Substitutions in a minibinder against a bacterial PC4 domain protein

The target is a bacterial transcriptional coactivator p15 (PC4) C-terminal domain-containing protein.

Target sequence, possibly a single domain of the protein: MEPIMEKQKEKPVHEIRLGRIKAVIWGNETDNGGFRHNVQIRRIYKDGDEWKQSDSFGRDDLPLVAKVADMAHTWIHERLQDKV

Starting sequence of the 94-residue minibinder: QPPKLDKDSTVSELKKIMRSDMDQFEELREIARKKGKEKLASRLSLALYYLKQALEFIEENESDDDDDPELKEILYDTIKFAREEISEEDLKLQ

Structure prediction before any mutation:
């Protein structure tokens, strides 16, 4: 019996960065031994000396949001093809 | 040939690469339009938009620290992905 590793999302499996917009891809093993990805899209900004993230976007961010979402989908799709 | 993209580059060096790429892409877009390659011209416009948005953000947030890892990653990744919109064969159109 292989041990079931409940490795938490301590690190993303991939990140896509386009300007101040970032897509963070997380991965988790499912109960069946399969694999599931979840994606967070964030806007990066600087507050004083600290880099922070927001889940809201201005008008000019939206083309970059659309692009990173498409790139994230492609990255996940290519990995699922390799696993199957 | 576009300048080599290096993860160890400084913010200043990456900004120079980004500006160089923007100049090349603008020229290539003009050539593409003259040759009726409208899909290529559209991809170049998107690549230029990504580069412009990133450069404006960097210039608003740069500091004396030429090795700010957040700014370096933004520059590096934006250049990399903008270049991926344009193939090696498209670059030879010039």
């Amino acid at each position: 019996m292989e041990p079931i590793m409940e490795k938490q999302k301590e690190k993303p499996v991939h990140e896509i960065r386009l300007g101040r917009i970032k897509a963070v891809i997380w991965g988790n093993e499912t109960d069946n031994g399969g694999f599931r990805h979840n994606v967070q899209i964030r806007r990066i900004y600087k507050d004083g000396d600290e880099w922070k993230q927001s889940d809201s976007f201005g008008r000019d961010d939206l083309p970059l949001v659309a692009k990173v979402a498409d790139m994230a989908h492609t990255w996940i799709h290519e990995r699922l093809q390799d696993k199957v | 040939q576009p300048p080599k993209l290096d993860k160890d580059s400084t913010v200043s060096e990456l900004k120079k690469i980004m500006r160089s790429d923007m100049d090349q892409f603008e020229e290539l877009r003009e050539i593409a339009r003259k040759k009726g390659k409208e899909k290529l011209a559209s991809r170049l416009s998107l690549a230029l938009y990504y580069l412009k948005q990133a450069l404006e953000f960097i210039e608003e947030n740069e500091s004396d620290d030429d090795d700010d890892p957040e700014l370096k990653e933004i520059l590096y990744d934006t250049i990399k992905f903008a270049r991926e919109e344009i193939s090696e064969e498209d670059l030879k159109l010039q």

All structures and effects on binding described here are computed predictions, plausible but unmeasured.

When K16E+F81N is applied to the starting design, binding should strengthen greatly. On the binder's third helix, Phe81 lies against target Ile16, Leu18 and Met71, whereas Asn81 keeps the Met71 contact and hydrogen bonds to the backbone of target Arg17. A small amide may suit this strand better than a ring does. Binder position 16, on the first helix, makes no lasting contact in either form, so Asn81 is the likelier cause, although the two are not tested apart. This variant becomes the reference, the best design so far, on which trials are built and against which they are judged.

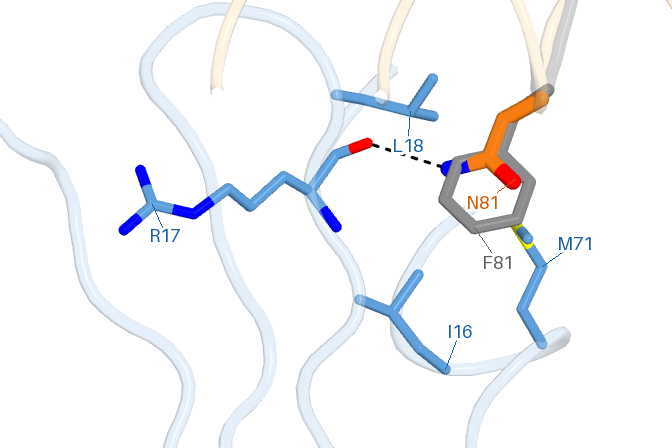
F81N beside target Ile16, Arg17, Leu18 and Met71, with the old side chain gray, the new one orange and target residues blue. The close-ups each come from a single predicted structure, whose polar contacts are dashed; the discussion ignores those that don't recur across predictions.

The binder with D64K+E85I is predicted to fall far short of the reference. Binder position 64 lies in a loop and does not steadily engage the target before or after. Glu85, on the third helix, forms a salt bridge with target Lys67, which isoleucine can touch but cannot pair with by charge. That loss plausibly outweighs a new hydrogen bond from binder Gln53 to target Arg20, and neither substitution is kept.

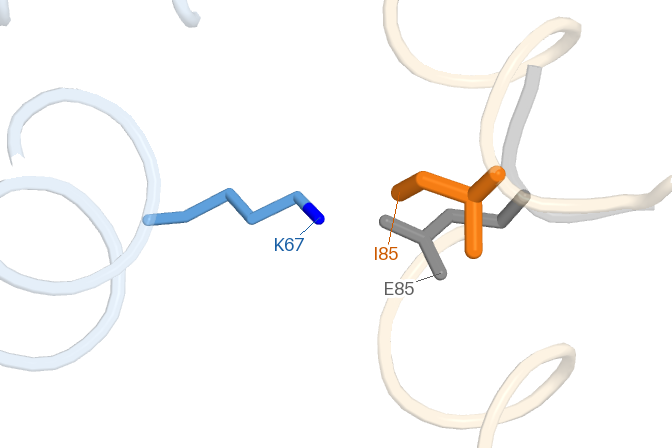
E85I beside target Lys67.

Carrying A54I+F57Q, the binder is expected to bind far more weakly than the reference. On its second helix, Ala54 only grazes target Gly19, while Phe57 rests against target Arg20, Ile44, Tyr45 and Trp51. The variant cannot be placed reliably on the target, so its contacts are unknown. Crowding at position 54 and loss of the ring at 57 are both reasonable explanations.

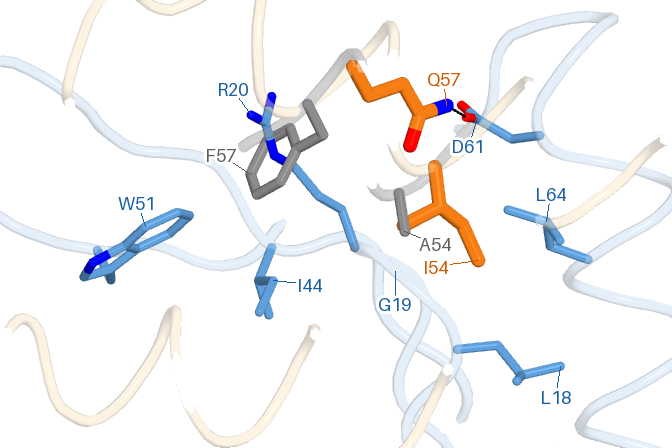
A54I+F57Q with target Gly19, Arg20, Ile44, Trp51 and nearby residues.

After Y49F+F57I, the modelled binder holds the target much more loosely than the reference does. Tyr49, on the second helix, hydrogen bonds to the backbone of target Asp60 and lies against target Pro63 and Leu64. Phenylalanine lacks its hydroxyl, and isoleucine at binder position 57 replaces a flat ring with a branched chain. No dependable bound arrangement emerges, suggesting that hydrophobic character alone is insufficient at one or both sites.

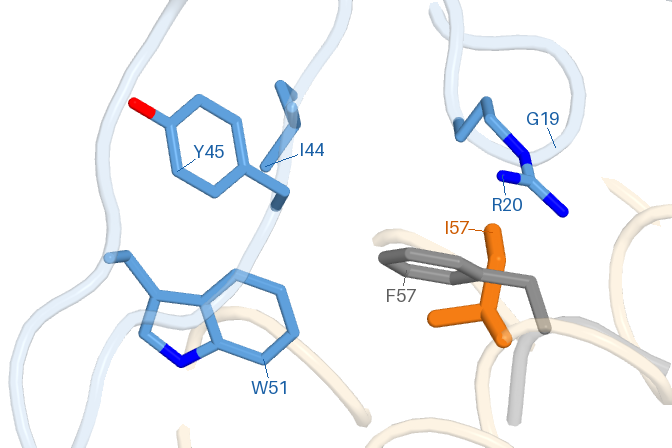
F57I with target Gly19, Arg20, Ile44, Tyr45 and Trp51.

The next trial modifies the third helix through I74Y+N81I, and predicted affinity falls. Binder Ile74 sits against target Gly19, whereas the larger Tyr74 reaches target Arg17, Lys22 and Ile44. Binder Ile81 touches target Leu18 and Met71 but gives up the backbone hydrogen bond. Target Arg17 also loses its salt bridge to binder Glu70 and gains one to Asp77. The added packing apparently does not repay the disturbed polar contacts, consistent with the first trial.

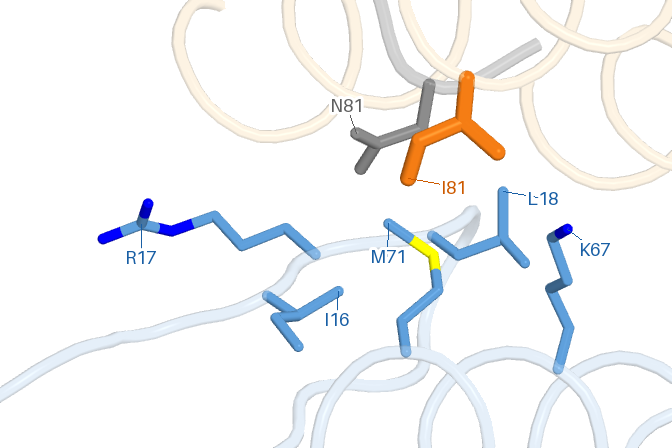
N81I with target Ile16, Arg17, Leu18, Lys67 and Met71.

For the Y49S+E73R variant, computed affinity drops sharply relative to the reference. Binder Ser49 retains none of the tyrosine's contacts with target Asp60, Pro63 and Leu64. On the third helix, the salt bridge from Glu73 to target Arg17 gives way to two arginines close together. Lost packing and charge repulsion probably both contribute, despite a new hydrogen bond from binder Asp68 to target Trp51.

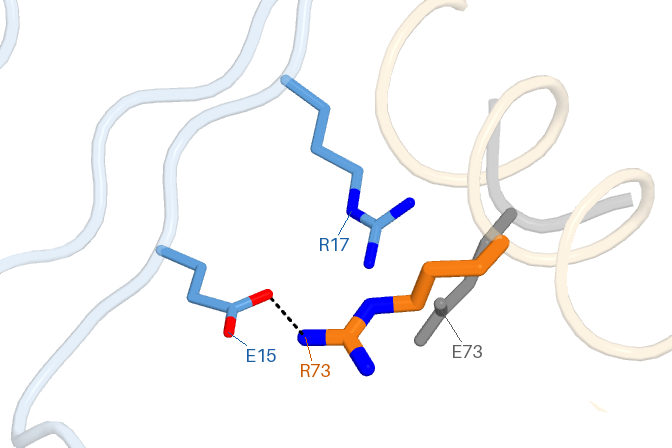
E73R beside target Glu15 and Arg17.

When Y50W+Q53K is applied, binding should strengthen. Both positions lie on the second helix. Trp50 meets the same target residues as the tyrosine, Leu18, Leu64 and Lys67, and its larger ring may cover them more fully. Lys53 keeps the glutamine's contact with target Leu64 and adds a salt bridge to target Asp60, a natural role for a long nonpolar chain with a charged tip. Binder Asp68 also settles against target Trp51 and hydrogen bonds to it. The credit cannot be divided, and both substitutions join K16E+F81N in the new reference.

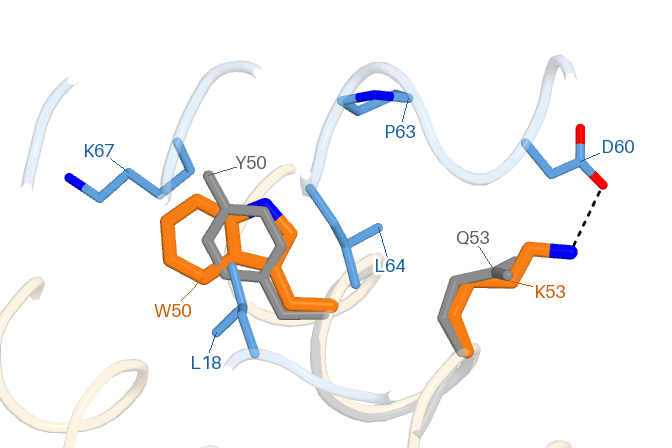
Y50W+Q53K with target Leu18, Asp60, Pro63, Leu64 and Lys67.

The binder with E70R+I74L is predicted to underperform this reference by a wide margin. On the third helix, Arg70 still touches target Trp51 but loses the glutamate's salt bridge to target Arg17, while Leu74 lies against target Gly19 as isoleucine does. Binder Asn61 and Asp68 both lose their hold on Trp51. Charge reversal is the more obvious explanation, though the altered shape at position 74 may also matter.

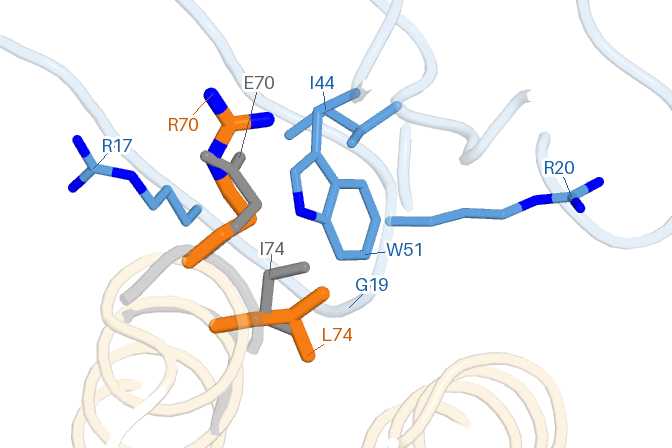
E70R+I74L with target Arg17, Gly19, Arg20, Ile44 and Trp51.

Carrying F57D+E73Y, the binder is expected to bind less well than the reference. Of the phenylalanine's partners, binder Asp57 keeps only target Arg20, and it brings a negative charge near target Asp61. Binder Tyr73 still touches target Arg17, but without a salt bridge. Other contacts rearrange: binder Lys53 switches its salt bridge from target Asp60 to Asp61, and binder Asp68 pairs with target Lys46. These adjustments may cushion the loss of the ring.

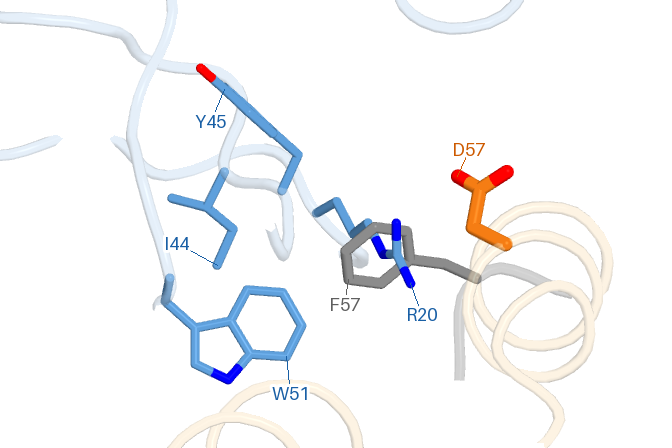
F57D with target Arg20, Ile44, Tyr45 and Trp51.

After F57I+N61F, the binder is predicted to grip the target far more loosely than the reference does. Binder Phe57 and Asn61, a turn apart on the second helix, both touch target Trp51 in the reference. The variant yields no trustworthy complex from which to read contacts, but a ring at position 61 seems unable to stand in for the one removed from 57.

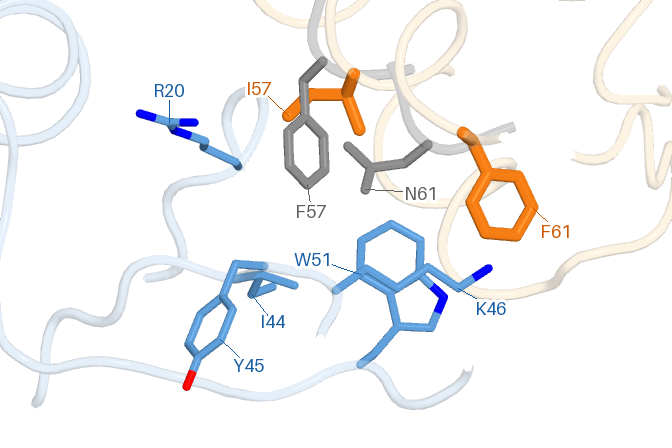
F57I+N61F with target Arg20, Ile44, Tyr45, Lys46 and Trp51.

Modifying the binder through W50Y+K53L lowers its computed affinity greatly. Binder Tyr50 keeps the tryptophan's partners, target Leu18, Leu64 and Lys67. Binder Leu53, however, only brushes target Asp60 and Leu64 and cannot form the lysine's salt bridge, and binder Asp68 parts from target Trp51. The contacts gained with Y50W+Q53K are thus undone, which supports their value without separating the two positions.

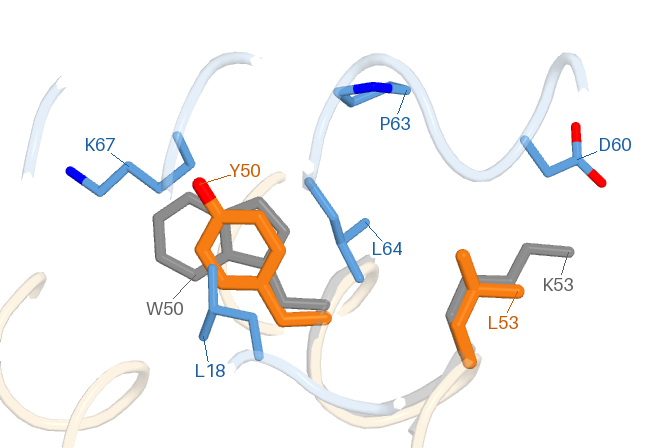
W50Y+K53L with target Leu18, Asp60, Pro63, Leu64 and Lys67.

For the Y49N+W50Y variant, predicted affinity falls far below that of the reference. Binder Tyr50 again preserves the partners of Trp50, but Asn49 scarcely reaches target Leu64 and loses the contacts with target Asp60 and Pro63. Binder Lys53 also stops lying against Asp60 and Leu64. As with serine, a short polar side chain at position 49 appears unable to span the distance that tyrosine covers.

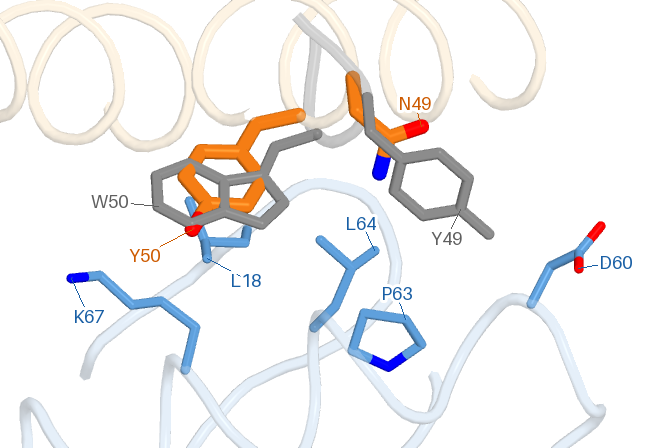
Y49N+W50Y with target Leu18, Asp60, Pro63, Leu64 and Lys67.

When A54I+I74E is applied, binding should weaken greatly. In the reference, binder Ala54 and Ile74 approach target Gly19 from different helices, and because glycine has no side chain, they face the loop's backbone. Added bulk or a partly buried charge could be costly there, but the variant's position on the target is too uncertain to confirm either idea.

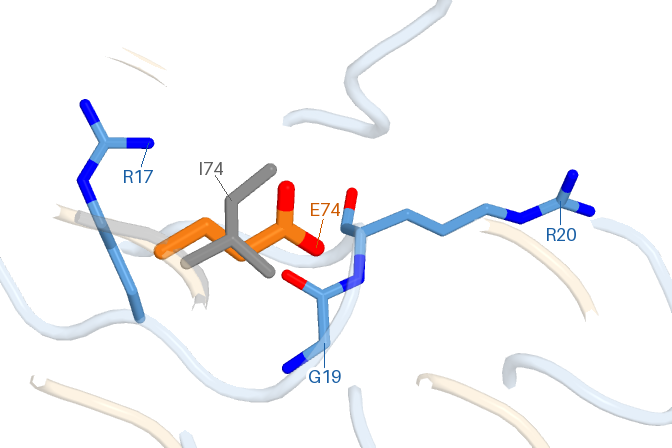
I74E with target Arg17, Gly19 and Arg20, the variant superimposed on the reference pose.

The binder with D68P+D77A is expected to underperform the reference. Proline in the binder's loop removes the hydrogen bond and packing between Asp68 and target Trp51. On the third helix, Ala77 still touches target Arg17 but offers no negative charge, and the salt bridge from binder Glu70 to that arginine disappears. Either set of changes could account for the decline.

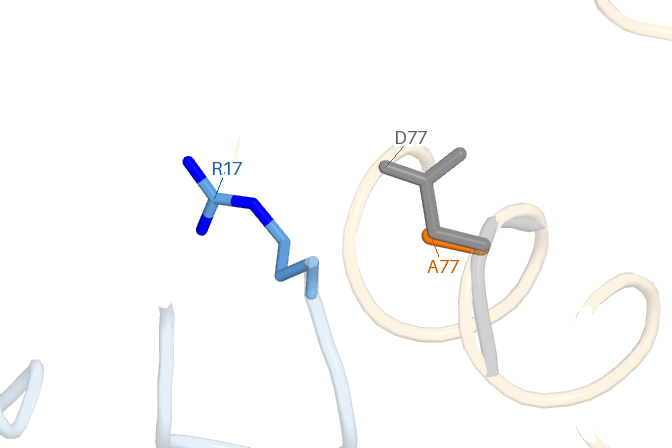
D77A beside target Arg17.

Carrying N61T+E85I, the modelled binder binds far less well than the reference. Binder Thr61 only skims target Trp51, against which the asparagine rests, and binder Ile85 loses the salt bridge to target Lys67 without finding another stable contact. A new salt bridge from binder Asp68 to target Lys46 does not compensate. Both trials containing E85I fare badly, which points to the glutamate, although each includes a second substitution.

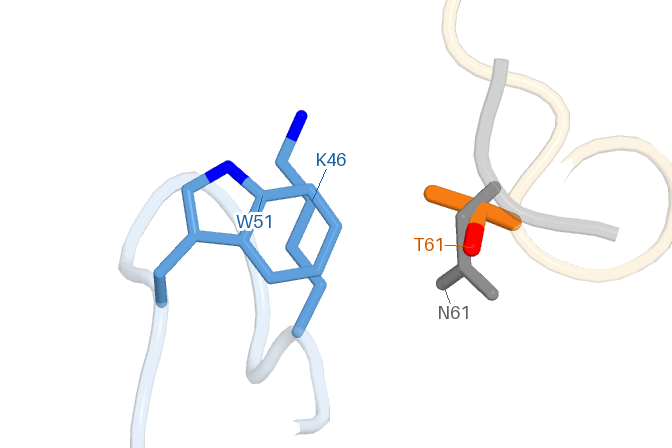
N61T beside target Lys46 and Trp51.

After W50Q+D77Q, the binder's predicted hold on the target is much looser than that of the reference. Binder Gln50 touches target Leu18 and Met71, leaving Leu64 and Lys67, while binder Gln77 hardly meets target Arg17. Target Asp60 also loses its hydrogen bond from binder Tyr49 and its salt bridge with Lys53. A ring at position 50 may therefore help to seat its neighbours on the helix.

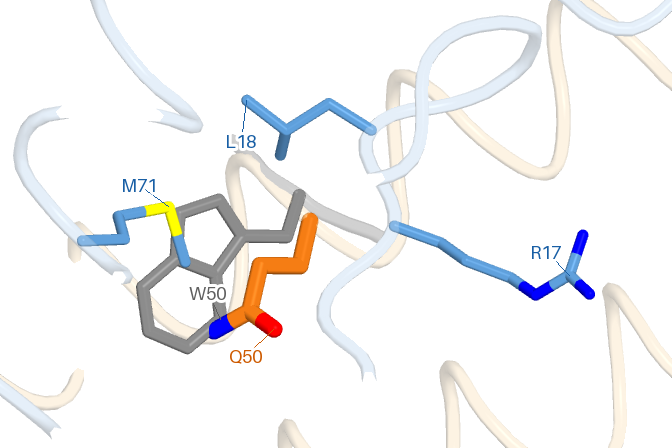
W50Q with target Arg17, Leu18 and Met71, the reference binder superimposed on the new pose.

For the F57M+D68L variant, computed affinity falls steeply relative to the reference. Methionine is hydrophobic but lacks the rigid face that binder Phe57 presents to target Arg20, Ile44, Tyr45 and Trp51. A leucine side chain cannot reproduce the hydrogen bond from binder Asp68 to that tryptophan. With no reliable placement for the variant, these explanations rest on the reference contacts alone.

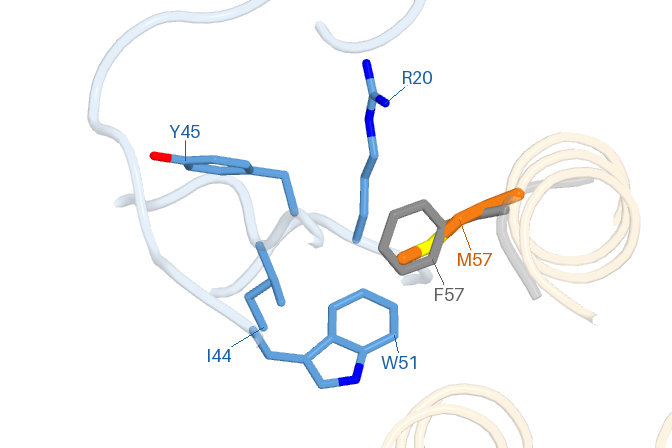
F57M with target Arg20, Ile44, Tyr45 and Trp51.

The best design overall carries K16E+Y50W+Q53K+F81N. It is predicted to bind far better than the starting design, and its interface is modelled with confidence.

Final sequence: QPPKLDKDSTVSELKEIMRSDMDQFEELREIARKKGKEKLASRLSLALYWLKKALEFIEENESDDDDDPELKEILYDTIKNAREEISEEDLKLQ

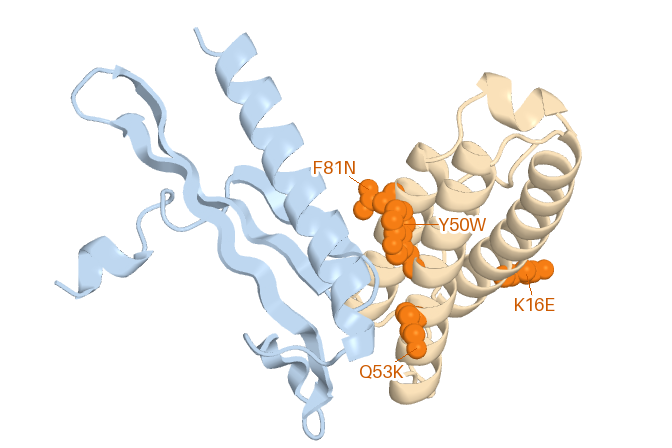
The final complex, with the target pale blue, the binder pale orange and the side chains changed by K16E+Y50W+Q53K+F81N as orange spheres.

The predictions favor a binder whose second helix supplies aromatic packing. This means tyrosine at position 49, reaching the backbone of target Asp60, tryptophan at 50 over target Leu18 and Leu64, and phenylalanine at 57 against target Ile44, Tyr45 and Trp51. Lysine at 53 adds a charge partner for target Asp60, while binder Asn61 and the loop residue Asp68 flank target Trp51.

On the third helix they favor mainly polar partners: acidic side chains at 70, 73 and 77 around target Arg17, asparagine at 81 for that arginine's backbone, and glutamate at 85 for target Lys67. Near target Gly19, binder Ala54 and Ile74 appear best left as they are.

The predictions disfavor positive charge beside target Arg17, loss of the rings at binder positions 49, 50 and 57, added bulk or charge against target Gly19, and hydrophobic replacements for side chains that form salt bridges or hydrogen bonds. Because every trial changes two residues, each preference at a single position remains an inference.